The target is an Asp23/Gls24 family envelope stress response protein from Georgenia.

Target sequence: MAEQRGAVRVTDRVVERIARTAVLQVDGVAPEGSTTGAIGGALGRTYPRVDCTVAGDHVRVSVEIEMLWPASAARVAREVQEAVADQLGRYAGLRADTVHVLVARVAAAAQEPRRVQ

Starting minibinder: MRIEIEKLSQAELIRILQRSDPAPPPESLQREVRRAARRYLRRRGIDLTPEQEEAIEFGPMERDDDGALLVYFGVPLDPDRPRPADFYRARVRN

Predicted structure:
């Protein structure tokens, strides 16, 4: 019945939230909304973008991230894959057999003004 | 020393960061590149504040086929916002 799609969607939202939190904890991943308003206008993309597809006790995850300069793309992608798989296993009981990570944009890190003595 | 600067697209930048883990350039070379970037941007109508010049972030360094050093760096677009930035390649020859 189509009614079961509502329950699945609620579960999918929780799974997505777990994955998103895992992504944002990785060093070198830009926080949500870092550059959207300054450049984007019509392009208004917000990162990270997370898509999770659950099938039984398995999940397929696709993540698009904004990465902070000058982090290593290889390290960041690997740590995102590991963190997402770990957190989904711990908190949702799902096996993330595939975690695809795309670095979609690179941004500068935050800067603090120098203090004058 | 001759330093030629070129702006990078996001696609180019992503490819560079996917292939490269090298350490950033030594501080003496960073100073030369900051000065070249200031001059380059001034000719394009952009006057960096001292704060923006100091906020230039250096990434990996590599060599091209001709032996020139390629130094990659980001320049903040707005001193009040940490993001976005424009990114550049400095090609350094003796």

Every structure and binding effect described here is a computational prediction, not a measurement.

## Candidate 1

Q: Can I order R81→D without worrying about losing binding?

A: No, predicted binding drops. The binder's R81 sits in a loop and has no lasting contact with the target, yet with aspartate there the complex cannot be modelled reliably. The edit reverses a charge, but the contacts do not explain the loss. The starting design remains the incumbent.

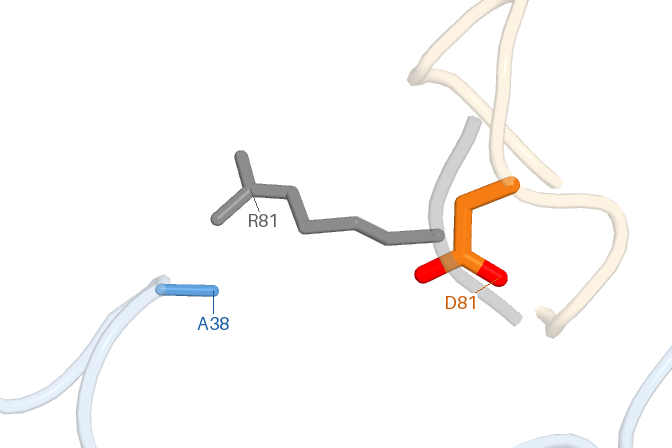
R81→D overlaid on the earlier pose near target A38, with the old side chain gray, the new one orange and target residues blue. Only one of the repeated predictions is pictured each time, with dashes for its possible hydrogen bonds; the text goes by what most predictions agree on, which may be fewer bonds.

## Candidate 2

Q: Which direction does affinity move with Q18→F + P60→F?

A: Upward, in the prediction. In the binder's first helix, Q18 only grazes target A73, whereas F18 lies against A73, A74 and V103, a nonpolar patch that should suit an aromatic ring. On the second strand, F60 keeps proline's contact with target W69 and adds P70. Binder P22 also meets target A71, although binder E57 loses its hydrogen bond to the backbone of target A109. Either edit could be responsible, and both enter the new incumbent.

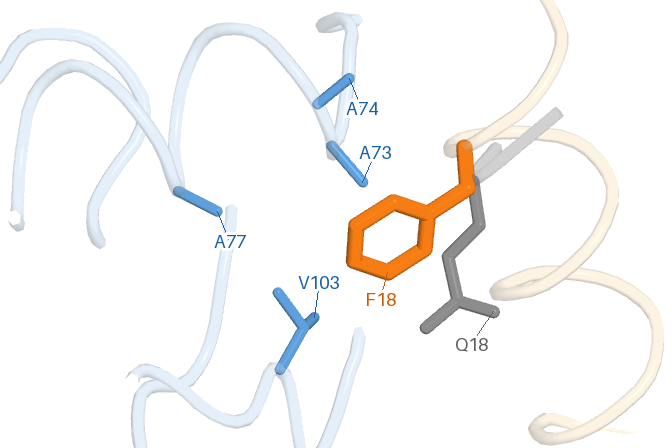
Q18→F beside target A73, A74, A77 and V103.

## Candidate 3

Q: What does F18→I + P82→T do to affinity?

A: It lowers the computed affinity. Isoleucine is still hydrophobic, but it merely brushes target A73, suggesting that the patch needs the ring's reach. In the binder's loop, P82 rests on target S34, while threonine only skims that region. The pose also shifts, and the incumbent stays.

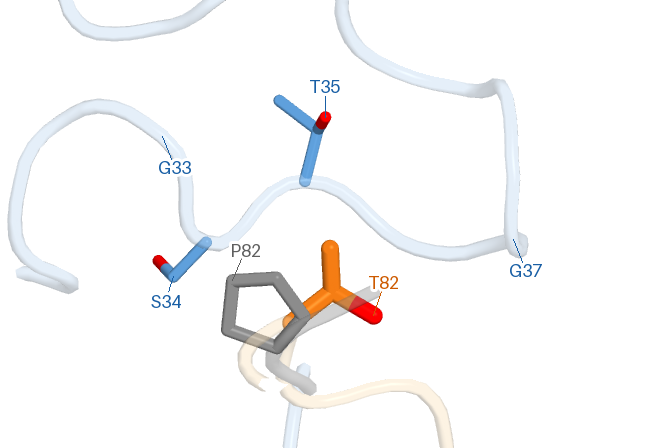
P82→T beside target G33, S34, T35 and G37.

## Candidate 4

Q: Does F73→A make this binder stickier?

A: No, it is predicted to be about equally sticky. The binder's position 73, on the third strand, has only marginal contact with target W69 as either residue, so this ring apparently adds little to the interface. The incumbent keeps F73.

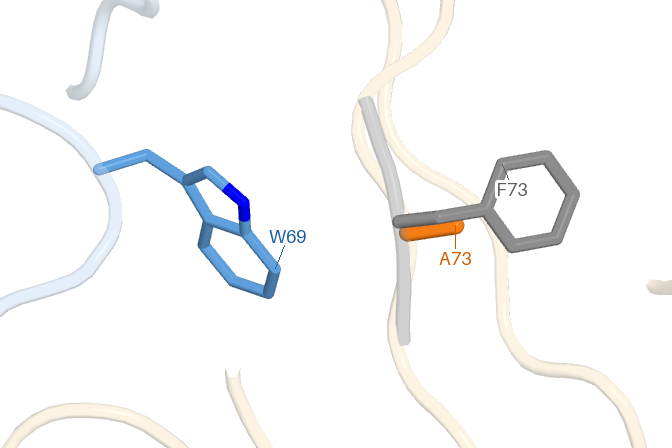
F73→A near target W69.

## Candidate 5

Q: Is Q10→N + L17→F safe to order without losing binding?

A: No, predicted binding falls sharply, and no dependable pose emerges. Both edits are in the binder's first helix. Q10 hydrogen-bonds to the backbone of target V106, which the shorter asparagine may not reach. L17 nestles among target M67, W69 and V106, where a ring may be too bulky. Either could be at fault, and neither is kept.

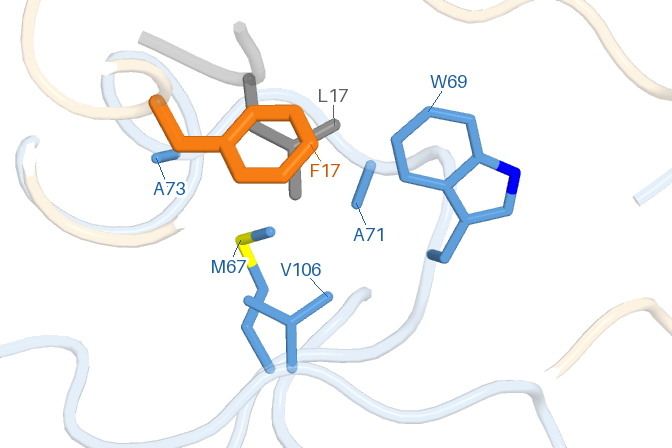
L17→F among target M67, W69, A71, A73 and V106.

## Candidate 6

Q: Which way does affinity go with L13→K + Y72→D?

A: Steeply downward, according to the model, which finds no convincing pose. In the incumbent, L13 on the first helix covers target W69 and V106, and Y72 on the third strand also leans on W69. Burying charges against these nonpolar side chains is probably costly. The incumbent stands.

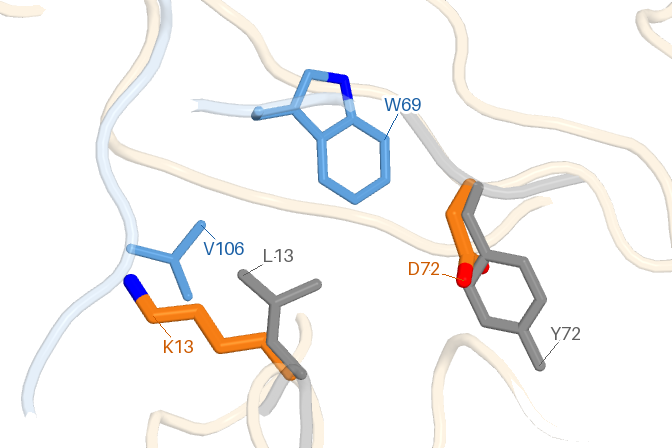
L13→K + Y72→D overlaid on the earlier pose beside target W69 and V106.

## Candidate 7

Q: Can you tell me what F18→K + P22→M does to affinity?

A: It lowers predicted affinity greatly. Lysine hardly reaches target A73 and gives up A74 and V103. In the binder's loop, methionine loses the contact P22 makes with target A71. The pose shifts, and binder F60 comes away from target W69 and P70, so the damage seems to spread beyond the edited sites. Both edits are dropped.

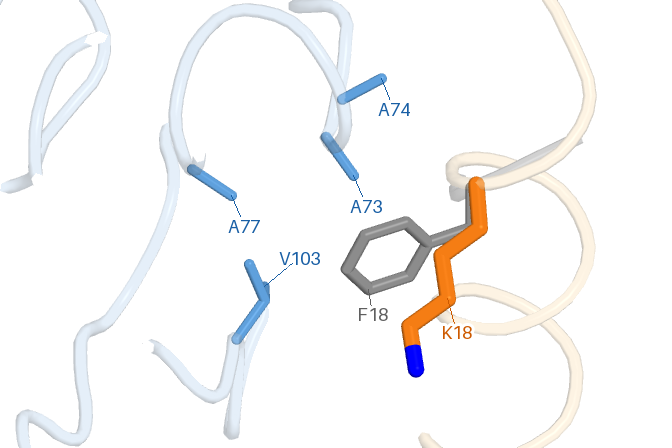
F18→K beside target A73, A74, A77 and V103.

## Candidate 8

Q: Does P84→A make the binder stickier?

A: Yes, it is modelled as stickier. The binder's loop residue P84 has no consistent contact, and alanine only lightly touches target S34, T35, A38 and I39. More happens nearby: binder R83 gains a backbone hydrogen bond with target A108, P82 meets target A110, and E57 regains its bond to target A109. Binder E57 and F87 let go of target P70 and A107, respectively. Removing the rigid proline may let the loop settle more comfortably. This becomes the incumbent.

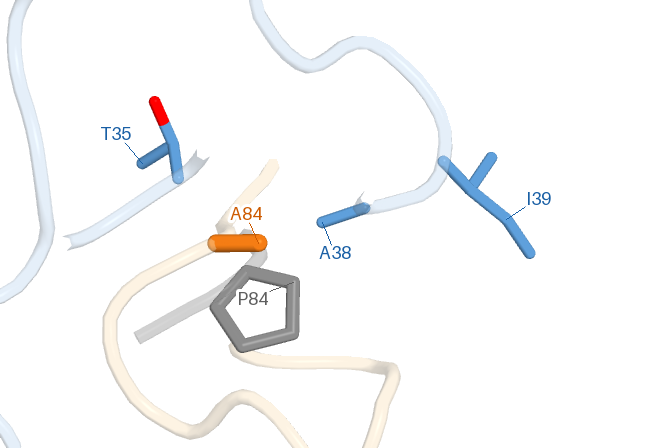
P84→A near target T35, A38 and I39.

## Candidate 9

Q: Can I order F58→M + R81→M and count on keeping binding?

A: No, binding is expected to drop heavily, and the pose becomes uncertain. In the incumbent, R81 now lies against target G37 and A38, while F58 on the second strand just skims target W69 and P70. These modest contacts hardly explain so large a loss, though F58 might support the binder's own fold. Neither edit carries forward.

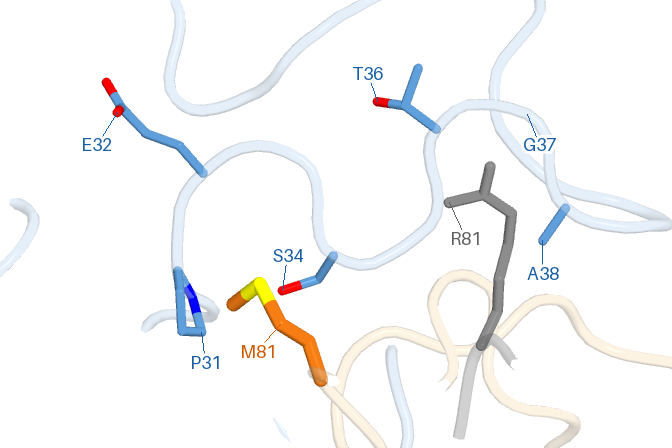
R81→M overlaid on the earlier pose near target P31, E32, S34, T36, G37 and A38.

## Candidate 10

Q: In which direction does F60→Q + R83→F move affinity?

A: Downward, as computed. Polar Q60 gives up the ring's close fit against target W69 and P70. In the loop, F83 keeps arginine's contacts with target P31 and S34 and its backbone bond to A108, and it also reaches L68, A109 and A110. Binder E57, however, loses its bond to target A109. The wider loop contact apparently cannot offset the losses, and the incumbent stays.

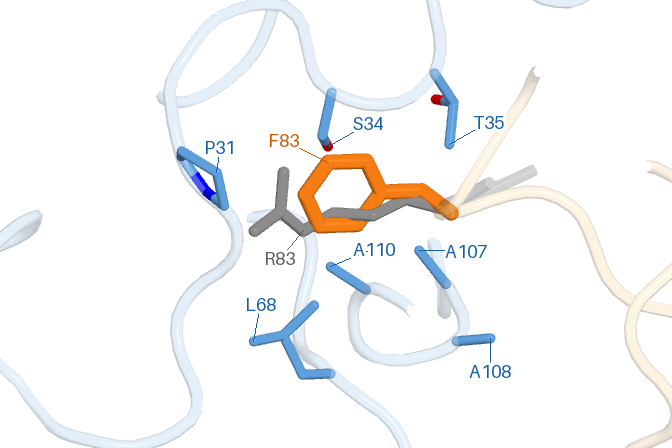
R83→F among target P31, S34, L68, A108 and A110.

## Candidate 11

Q: What happens to affinity with L17→D + F87→S?

A: Predicted affinity plunges, leaving no trustworthy pose. Binder L17 and F87, the latter on the fourth strand, both press against target W69 and V106. A charge and a small polar side chain would plausibly strip much of that hydrophobic cover. The incumbent is unchanged.

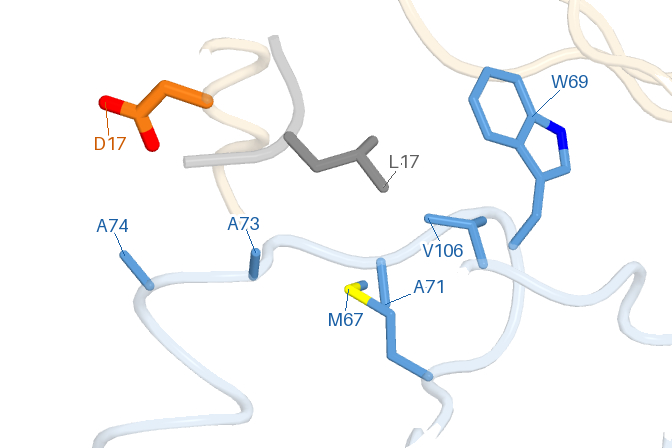
L17→D overlaid on the earlier pose among target M67, W69, A73 and V106.

## Candidate 12

Q: Is the binder stickier with F58→L + F87→I?

A: No, it is predicted to be far less sticky, again without a reliable pose. Both replacements are hydrophobic, so shape may matter: isoleucine may not cover target W69 and V106 as F87 does. But both heavy losses involving binder F58 come with a second edit, so blame stays unassigned. The incumbent keeps both rings.

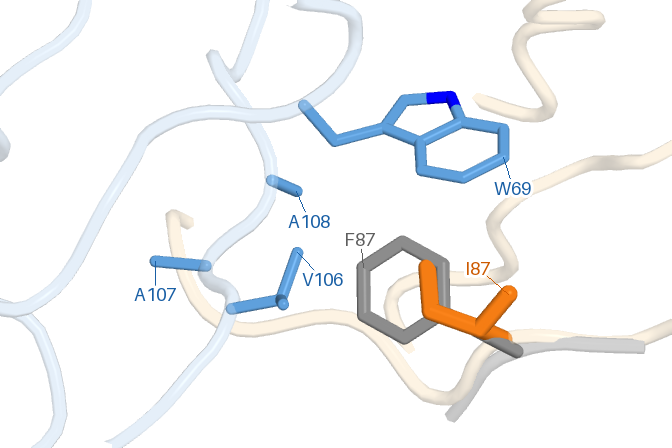
F87→I overlaid on the earlier pose beside target W69, V106, A107 and A108.

## Candidate 13

Q: Can I order E57→Q + F60→M without fear of losing binding?

A: Yes, predicted binding improves. On the binder's second strand, Q57 keeps glutamate's packing and backbone hydrogen bond with target W69, plus the bond to A109's backbone. It loses the packing against A108 and A109 and the bond to A110. M60 holds W69 but releases P70. Shrinking contacts do not explain the gain, though shedding a charge beside a nonpolar surface may help. Both edits join the incumbent.

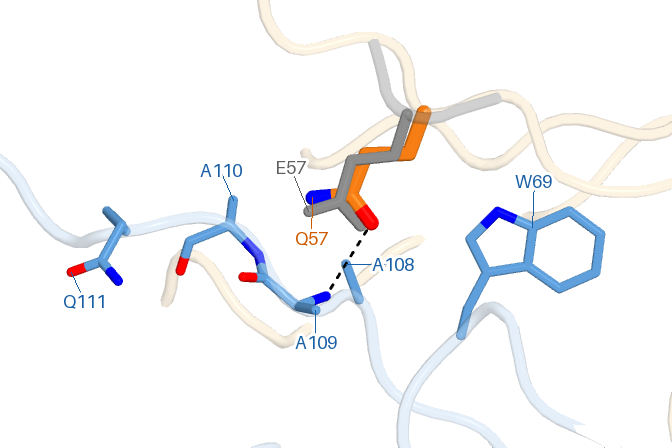
E57→Q beside target W69, A108, A109, A110 and Q111.

## Candidate 14

Q: Where does affinity head with F18→Q + M60→P?

A: Far downward, in the model. Both binder positions revert to their starting residues. P60 still contacts target W69, while Q18 keeps A73 but loses A74 and V103. That points toward the ring at 18, though it is never tested alone. The incumbent stays.

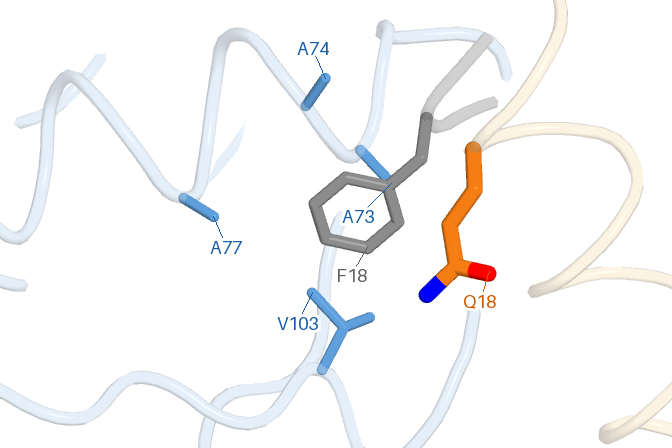
F18→Q beside target A73, A74, A77 and V103.

## Candidate 15

Q: What does L17→V + R83→G do to affinity?

A: It leaves computed affinity about unchanged. Binder V17 still fits against target M67, W69 and V106 and keeps the backbone bond with A73. G83 loses arginine's packing but retains the backbone bond to target A108 and adds one to S34, suggesting that the main chain can do much of the work here. Neither edit is adopted.

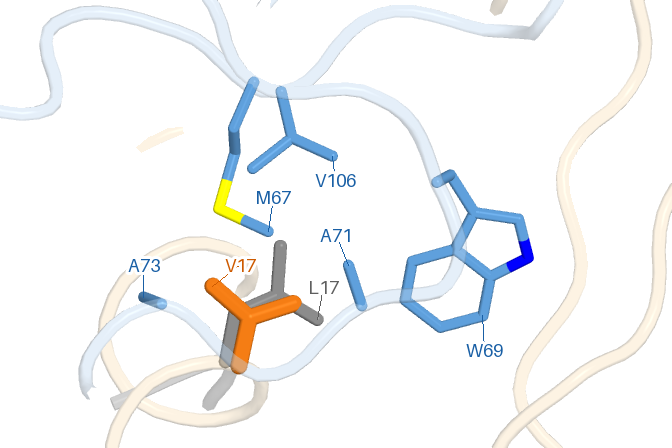
L17→V among target M67, W69, A71, A73 and V106.

## Candidate 16

Q: Does R81→D make the present incumbent stickier?

A: No, it is predicted to be about as sticky. Binder R81 rests on target G37, whereas aspartate just grazes T36, and binder F87 picks up target A107. The same edit hurts the starting design, so the improved interface may tolerate it better. The incumbent keeps R81.

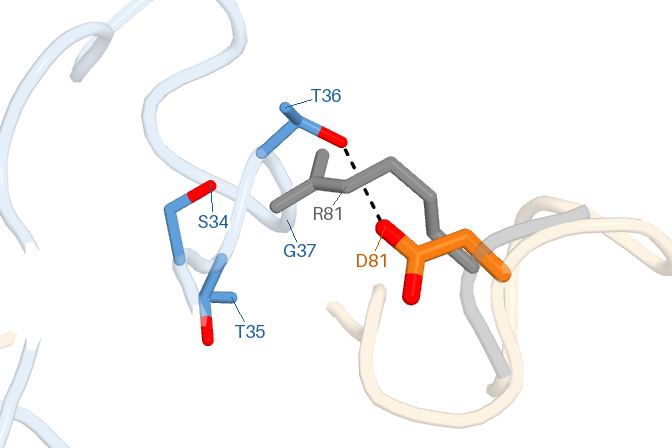
R81→D near target S34, T35, T36 and G37.

## What the predictions favor

The best design is candidate 13, which carries Q18→F + E57→Q + P60→M + P84→A and is predicted to bind far better than the start, with a confidently modelled interface.

Final sequence: MRIEIEKLSQAELIRILFRSDPAPPPESLQREVRRAARRYLRRRGIDLTPEQEEAIQFGMMERDDDGALLVYFGVPLDPDRPRAADFYRARVRN

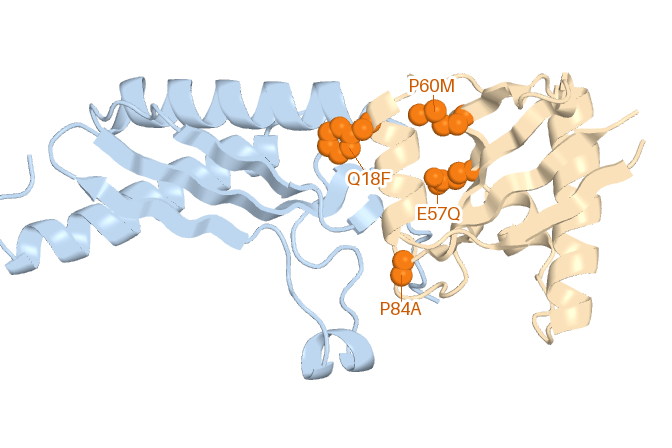
The final complex, with the target pale blue, the binder pale orange and side chains that differ from the start as orange spheres.

The predictions favor hydrophobic cover over target W69 and V106, supplied by binder L13, L17 and F87, with M60 and Y72 also against W69. Position 17 suits leucine or valine, and position 18 appears to want an aromatic ring against target A73, A74 and V103.

Around this core, the favored design hydrogen-bonds to the target's backbone: binder Q10 to V106, Q57 to W69 and A109, and the main chains of 17 and 83 to A73 and A108. Alanine beats proline at binder position 84, the one gain traced to a single edit.

Avoid charged or small polar residues in the hydrophobic core, and be wary of extra bulk at binder position 17 or of replacing F18, F58 or F87, remembering that these warnings all come from paired edits. Binder position 73 appears more forgiving, as does 81 once the rest of the interface has improved.